# A nanobody against a head decoration protein, change by change

Our starting design was a 121-residue nanobody set against a largely acidic, loop-rich face of a head decoration protein from Enterobacteriaceae. Every structure and binding outcome here was computed, not measured.

The target: MPTPYTQLLSGTQELVSTLACFASAGEIKARTPLMQNGAGLMVEWDGTPGKAVYLTISDINTATKNRAQVYKCGVFNIDEINWPDTADTFEKKVSAFVGSGISVQPLGQ

The starting nanobody: QVQLVESGGGLVQAGGSLRLSCAASGFTSSIHSMHWYRQAPGKEREWVAAINVDTGSEHYADSVKGRFTISRDNAKNTVYLQMNSLKPEDTAVYYCNVRLYSMGYYSKRYWGQGTQVTVSS

Predicted complex (target, then binder):
């Protein structure tokens, strides 16, 4: 069997939320990657490596609501995230949040 | 009445090129992104390429990267797909898809009727 795990290996980043401002667009579902548009407002992440900064906590209608709490930090199950079609490989999904407080990985890691 | 009209499909030999166009009209909301999908006989529709209208960022499926180029007409809601070094595996009906910035309760994607691309060996 593998060596016993130590407490150092089991530590994960605590979930941290923050208030984010959204561009007026439409509905964004929970657990959707977000990026900044040219004005610095949150829109859905488009698939560009390293540009995903937050993850939605709940469904948000950004046509009627310009602010909401989002996840800023945490380690998330890659299979629970609502990825855009542009993220069609594992590598594209893992590269999304590089440089942010969010990490994604498969279940059982 | 949103309309998407694909054109430019046809029969071409392997190694050849085609340029697809998709003209979009009838939108009352801003466009978020424009996409190409394809569906080969007996297979599920698969995503091929996308362009973000705001940033101009281009995205490609690994199977077409380096061979296909998506572009957009600056003045119009028209998207193009330049397909080079075509392979028999690229044979499919190609569909244009537009994603809007949604207004109201339901987001909706709009699809065209498709254009056939056939690549002979």
């Amino acid at each position: 069997m593998p060596t016993p795990y130590t407490q150092l290996l089991s530590g994960t980043q605590e979930l941290v939320s923050t208030l984010a401002c959204f561009a007026s667009a439409g509905e964004i579902k929970a657990r959707t990657p977000l990026m900044q548009n040219g004005a610095g407002l949150m829109v859905e992440w488009d698939g560009t490596p390293g540009k995903a900064v937050y993850l939605t906590i709940s469904d948000i209608n950004t046509a009627t609501k310009n602010r909401a709490q989002v996840y800023k930090c945490g380690v998330f199950n890659i299979d629970e995230i609502n990825w855009p079609d542009t993220a069609d490989t594992f590598e594209k999904k893992v590269s999304a949040f590089v440089g942010s407080g969010i990490s994604v990985q498969p279940l059982g890691q | 009445q949103v309309q998407l009209v694909e054109s430019g499909g046809g029969l071409v030999q392997a190694g050849g090129s085609l340029r697809l166009s998709c003209a979009a009209s009838g939108f009352t909301s801003s466009i978020h992104s424009m996409h190409w999908y394809r569906q080969a006989p007996g297979k599920e529709r698969e995503w091929v390429a996308a362009i973000n209208v705001d940033t101009g960022s281009e995205h490609y499926a690994d199977s077409v990267k380096g061979r296909f180029t998506i572009s957009r007409d600056n003045a119009k809601n028209t998207v193009y797909l330049q397909m080079n070094s075509l392979k028999p595996e690229d044979t499919a009906v190609y569909y244009c898809n537009v994603r809007l910035y949604s207004m109201g309760y339901y987001s909706k994607r709009y699809w065209g009727q498709g254009t056939q691309v056939t690549v002979s060996s």

Residues are numbered sequentially along each chain, not by an antibody scheme. In the nanobody's framework, Tyr37 hydrogen-bonded to target Asp85, Trp47 lay against target Asp85, Thr86 and Asp88, and Tyr60 and Asp62 engaged target Lys92. From CDR2, Asn52 and His59 hydrogen-bonded to target Asp46. From CDR3, Arg99 formed a salt bridge with target Glu44, and Tyr101 rested on target Ala25.

Each trial changed the parent sequence, meaning the best design up to that point, and was compared with it.

## Trial 1: Ser57→Leu/Met103→Trp

We begin with Ser57→Leu/Met103→Trp, which was predicted to weaken binding. In CDR2, Ser57 had grazed target Asp46 and Thr48; in CDR3, Met103 had grazed target Ala25. The variant could not be placed reliably. A greasy leucine may suit those polar neighbors poorly, or tryptophan may be too bulky.

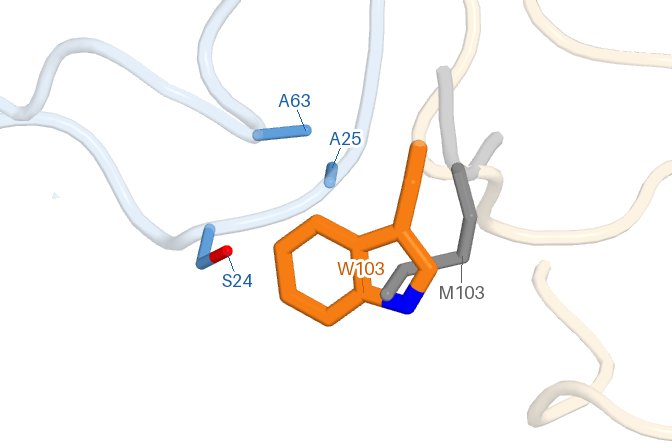
Met103→Trp laid onto the parent's pose near target Ser24, Ala25 and Ala63, with the old side chain gray, the new one orange and target residues blue. The close-ups each come from a single predicted structure, whose polar contacts are dashed; the text goes by what most predictions agree on, which may be fewer bonds.

## Trial 2: Arg99→Lys/Met103→Leu

Arg99→Lys/Met103→Leu was predicted to be neutral. Lysine preserved the positive charge and the salt bridge to target Glu44, while leucine gave up methionine's faint contact with target Ala25. That contact apparently mattered little. The parent stayed.

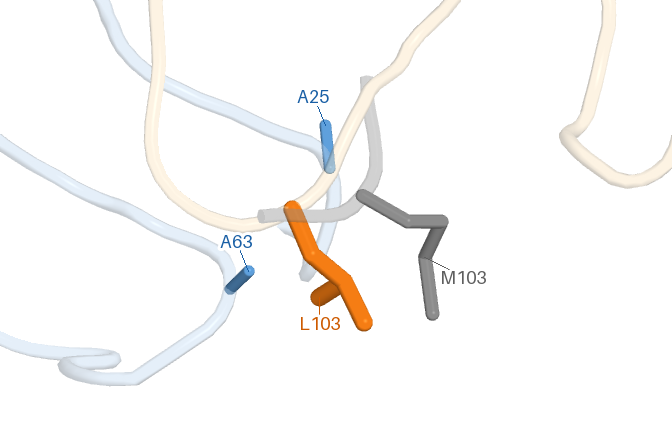
Met103→Leu beside target Ala25 and Ala63.

## Trial 3: Ala50→Leu/His59→Ile

The calculation disfavored Ala50→Leu/His59→Ile, and no dependable pose emerged. Both positions lie in CDR2. His59 had hydrogen-bonded to the backbone of target Asp46 while nestling against target Gly47, Thr48 and Thr86. Isoleucine's side chain cannot make that bond, and leucine may have crowded target Thr86, which Ala50 only brushed.

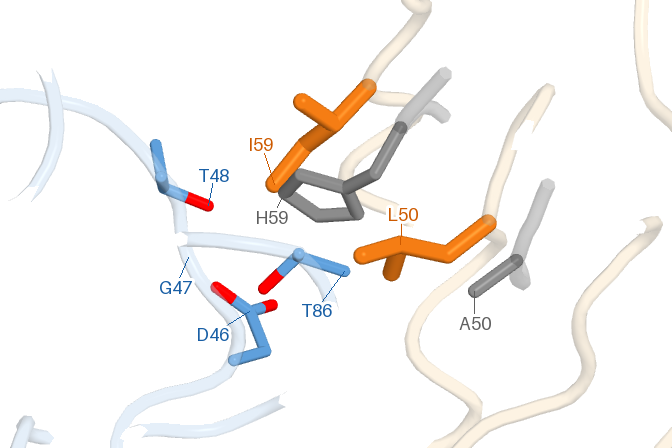
His59→Ile and Ala50→Leu with target Asp46, Gly47, Thr48 and Thr86.

## Trial 4: Ser29→Gly/Ser102→Asp

Ser29→Gly/Ser102→Asp came out ahead in the prediction and became the parent sequence. Position 29, in CDR1, made no lasting contact before or after. In CDR3, Ser102 had skimmed target Ala25, Gly26 and Glu27, whereas aspartate skimmed only Gly26. Nearby, the nanobody's Tyr106 now leaned on target Glu27. Perhaps the loop settled better, though neither change can be credited alone.

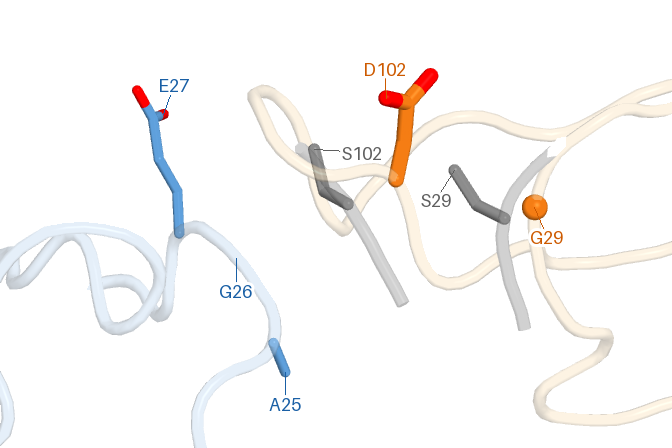
Ser102→Asp and Ser29→Gly, with target Ala25, Gly26 and Glu27.

## Trial 5: Ser30→Asp/Ser107→Arg

Ser30→Asp/Ser107→Arg was predicted to be deleterious. Neither serine had held the target, and Asp30 did not either. Arg107, in CDR3, gained a salt bridge to target Glu44 and a hydrogen bond to the backbone of target Glu27, but the nanobody's Tyr106 lost its contact with that residue. Attractive new bonds, then, did not guarantee a better prediction.

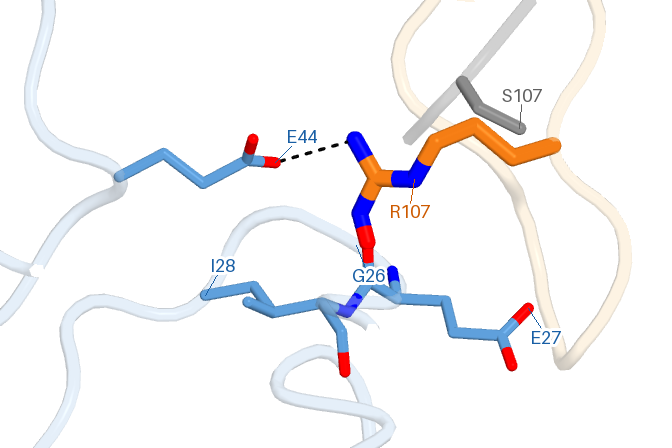
Ser107→Arg among target Gly26, Glu27, Ile28 and Glu44.

## Trial 6: His59→Tyr/Tyr101→Arg/Tyr105→Leu/Tyr106→Phe

His59→Tyr/Tyr101→Arg/Tyr105→Leu/Tyr106→Phe was expected to be a much weaker binder, and its placement was uncertain. It replaced the histidine bonded to target Asp46, along with CDR3 tyrosines touching target Ala25, Gly26 and Glu27. Tyrosine may have fitted the histidine's site badly, but these changes cannot be disentangled.

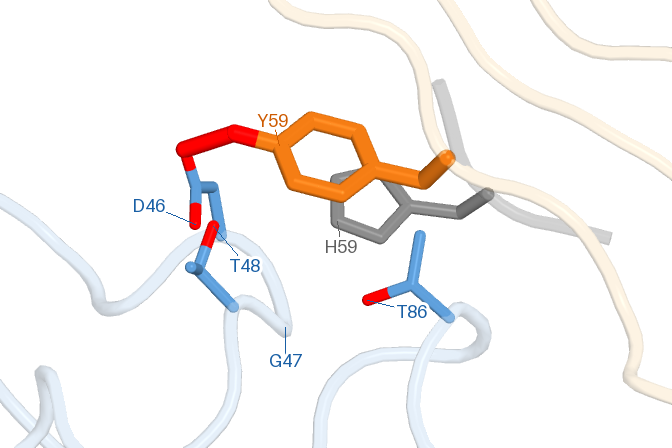
His59→Tyr with target Asp46, Gly47, Thr48 and Thr86.

## Trial 7: His59→Asp/Met103→Asp/Tyr106→Asn/Arg109→Lys

His59→Asp/Met103→Asp/Tyr106→Asn/Arg109→Lys fell far behind in the prediction, with no trustworthy pose. Aspartate at 59 would bring a negative charge close to target Asp46, a plausible repulsion. In CDR3, the variant also replaced the lightly touching Met103, removed the ring lying on target Gly26 and Glu27, and swapped out Arg109, which in this parent formed a salt bridge with target Asp85.

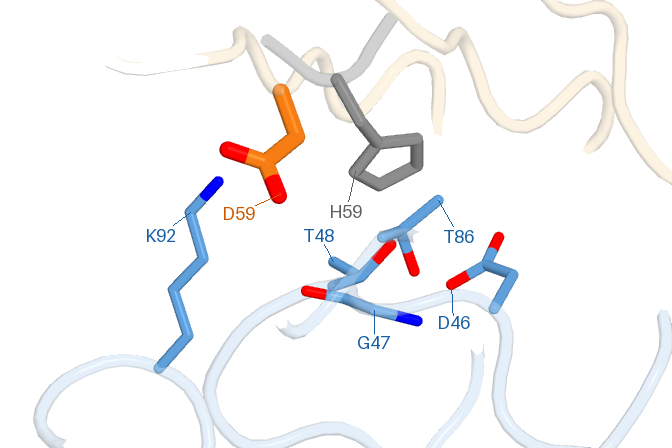
His59→Asp with target Asp46, Gly47, Thr48, Thr86 and Lys92.

## Trial 8: Tyr101→Arg/Gly104→Asp/Tyr105→Thr/Arg109→Gly

Tyr101→Arg/Gly104→Asp/Tyr105→Thr/Arg109→Gly, all within CDR3, was predicted to weaken binding. Gly104 and Tyr105 had brushed target Glu27, so an aspartate there might be repelled. Glycine could not replace Arg109's salt bridge to target Asp85, and arginine may suit target Ala25 less well than Tyr101 did. Without a reliable pose, these remain inferences.

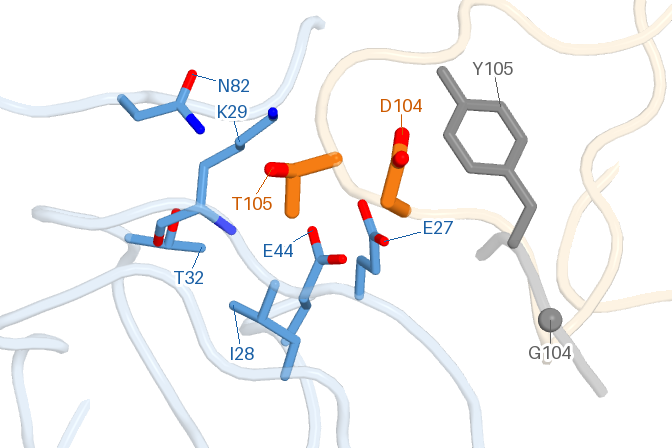
Tyr105→Thr and Gly104→Asp laid onto the parent's pose, with target Glu27, Ile28, Lys29 and Glu44.

## Trial 9: His59→Tyr/Gly104→Ser/Tyr105→Leu/Arg109→Lys

The calculation strongly disfavored His59→Tyr/Gly104→Ser/Tyr105→Leu/Arg109→Lys, again leaving the pose unresolved. Positions 104 and 105 had only slight contact with target Glu27, and lysine retained the charge that had paired with target Asp85. Losing His59's fit against target Asp46 is therefore a natural suspect, although Tyr105→Leu was also shared with trial 6.

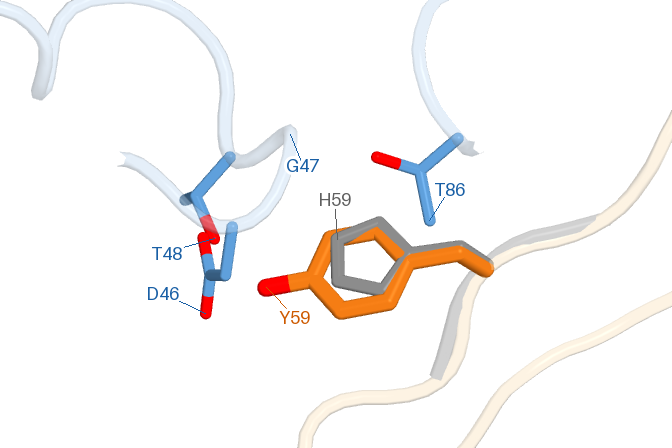
His59→Tyr laid onto the parent's pose, with target Asp46, Gly47, Thr48 and Thr86.

## Trial 10: Thr55→Val/Arg109→Gly

Thr55→Val/Arg109→Gly was expected to be a weaker binder and found no convincing placement. Valine resembles threonine in shape but lacks its hydroxyl, which may matter where CDR2 grazed target Asp46. Glycine removed the charge paired with target Asp85. Either loss could account for the result.

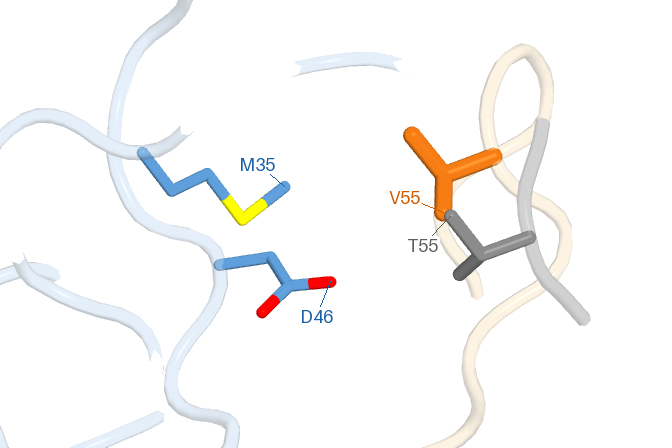
Thr55→Val near target Met35 and Asp46.

## Trial 11: Asp54→Glu/Ser107→Arg

Asp54→Glu/Ser107→Arg left predicted binding about the same, so the parent stayed. Position 54, in CDR2, had no persistent contact with either side chain. Arg107 reached just far enough to brush target Glu27, without the salt bridge of trial 5, so that bridge was evidently not a dependable feature.

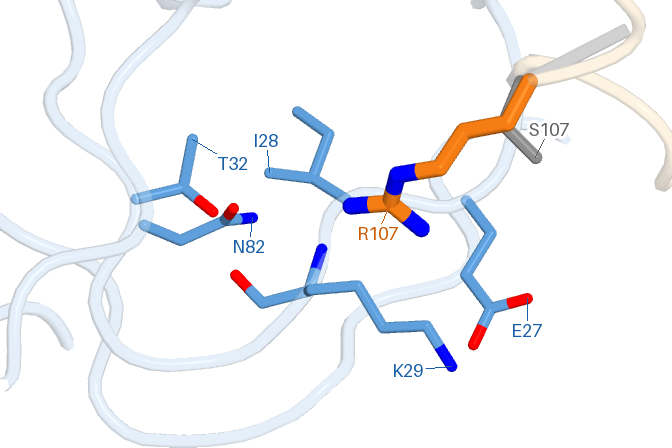
Ser107→Arg with target Glu27, Ile28, Lys29, Thr32 and Asn82.

## Trial 12: Val53→Ala/Asp54→Glu/Arg99→Lys/Tyr101→Leu

Val53→Ala/Asp54→Glu/Arg99→Lys/Tyr101→Leu was predicted to strengthen binding, and all four changes were carried forward. The CDR2 positions stayed out of steady contact. Lys99 kept the salt bridge to target Glu44, and Leu101 took over tyrosine's place on target Ala25, a reasonable nonpolar pairing. Since the contacts hardly changed, they do not explain the gain.

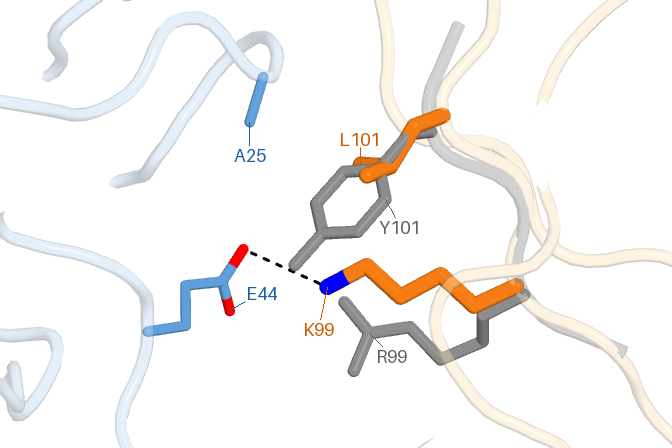
Tyr101→Leu and Arg99→Lys with target Ala25 and Glu44.

## Trial 13: Thr28→Ser/Lys108→Asp

Thr28→Ser/Lys108→Asp came out far ahead in the prediction and became the parent sequence. Neither position, in CDR1 and CDR3 respectively, held the target before or after. Elsewhere, the nanobody's His32 gained a hydrogen bond to the backbone of target Glu44, and both His32 and Asn52 settled against target Asp46. The salt bridge from its Asp62 to target Lys92 disappeared. The benefit was presumably indirect, perhaps through loop shape.

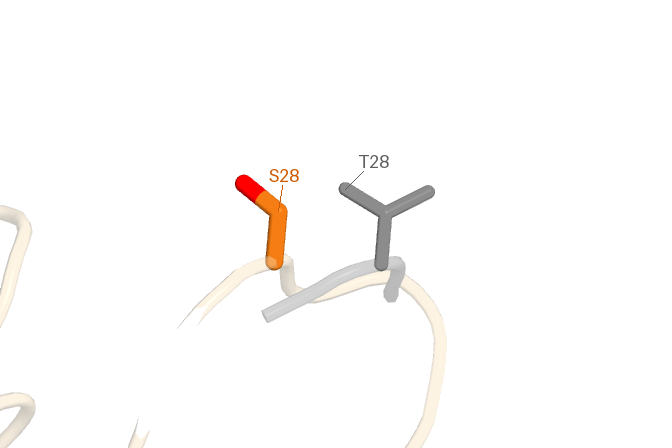
Thr28→Ser, with no target residue close enough to be drawn.

## Trial 14: Ala50→Gly/His59→Gln/Lys99→Arg/Asp102→Leu

Ala50→Gly/His59→Gln/Lys99→Arg/Asp102→Leu was predicted to be deleterious. Glutamine kept the hydrogen bond to the backbone of target Asp46 but covered less of that loop, and Arg99 still paired with target Glu44. Gly50 and Leu102 lost their predecessors' light contacts. The pose shifted: the nanobody's Thr55 bonded to target Asp46, and its Tyr105 and Tyr106 reached target Ser24. Meanwhile, the His32 and Asn52 contacts gained in trial 13 vanished, apparently a poor exchange.

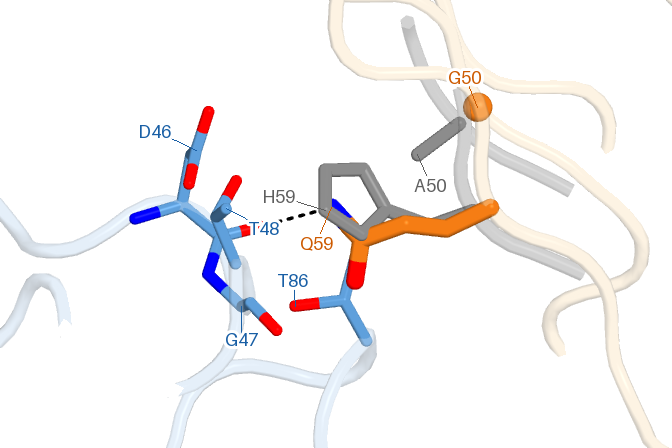
His59→Gln and Ala50→Gly with target Asp46, Gly47, Thr48 and Thr86.

## Trial 15: His59→Ser/Gly104→Phe

His59→Ser/Gly104→Phe was predicted to weaken binding sharply, and no pose could be trusted. Serine is probably too short to reproduce histidine's hydrogen bond and its spread across target Asp46, Gly47, Thr48 and Thr86. Gly104 had no stable contact in this parent, but phenylalanine could have restricted the shapes open to CDR3.

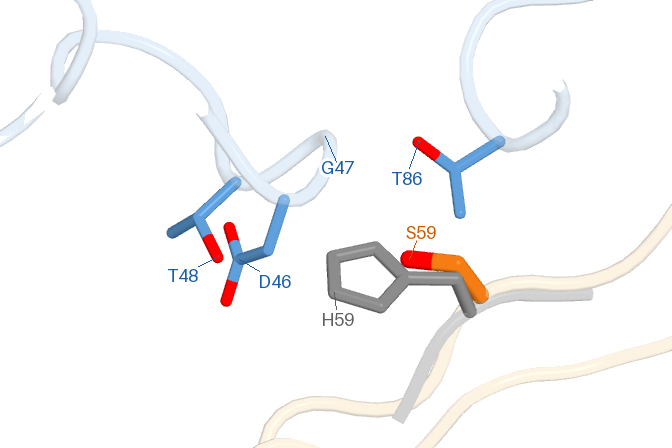
His59→Ser with target Asp46, Gly47, Thr48 and Thr86.

## Trial 16: Leu101→Phe/Gly104→Ala

Leu101→Phe/Gly104→Ala came out behind in the prediction. In this parent, Leu101 rested on target Val43 and made a backbone-to-backbone hydrogen bond with target Gly26. Phenylalanine touched target Ala25 and Val43 but lacked that bond, and the nanobody's Glu54 lost contact with target Asn37. Position 104 remained clear of the target. Either the larger ring or the loss of glycine's flexibility may have displaced the loop.

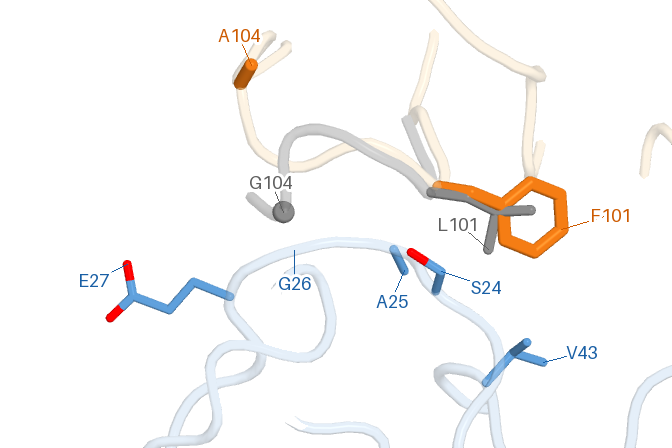
Leu101→Phe and Gly104→Ala with target Ser24, Ala25, Gly26, Glu27 and Val43.

## The final design and what this target wants

The best design came from trial 13 and carried Thr28→Ser/Ser29→Gly/Val53→Ala/Asp54→Glu/Arg99→Lys/Tyr101→Leu/Ser102→Asp/Lys108→Asp. It was expected to be a far stronger binder than the start, and its interface was modelled with confidence.

Its sequence: QVQLVESGGGLVQAGGSLRLSCAASGFSGSIHSMHWYRQAPGKEREWVAAINAETGSEHYADSVKGRFTISRDNAKNTVYLQMNSLKPEDTAVYYCNVKLLDMGYYSDRYWGQGTQVTVSS

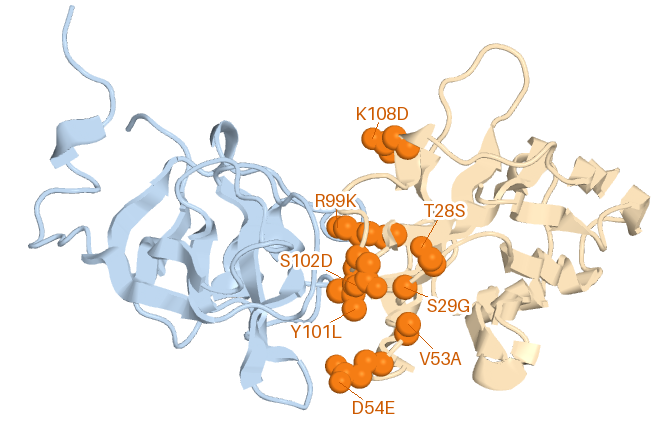
The whole final complex, with the target pale blue, the nanobody pale orange and the side chains that differ from the start as orange spheres.

So what did the predictions favor? Around target Glu44 and Asp46, they favored hydrogen-bonding side chains at nanobody positions 32, 52 and 59, namely histidine, asparagine and histidine. They also favored keeping a positive charge at 99 opposite target Glu44, with lysine or arginine serving. Leucine suited 101, against target Val43 and Gly26, and Glu54 reached target Asn37 and the backbone of target Gly38. Framework Tyr37 and Trp47 held the target's Asp85 loop, and the backbone of Tyr60 bonded to target Lys92, though these were never varied.

The predictions argued most against replacing the nanobody's His59. Variants that replaced its Gly104 or Arg109, or put arginine at 101, also fell behind every time, although each carried other changes. The calculation favored preserving the core contacts and tuning the loops around them, rather than adding bulk or extra positive charge to this acidic surface.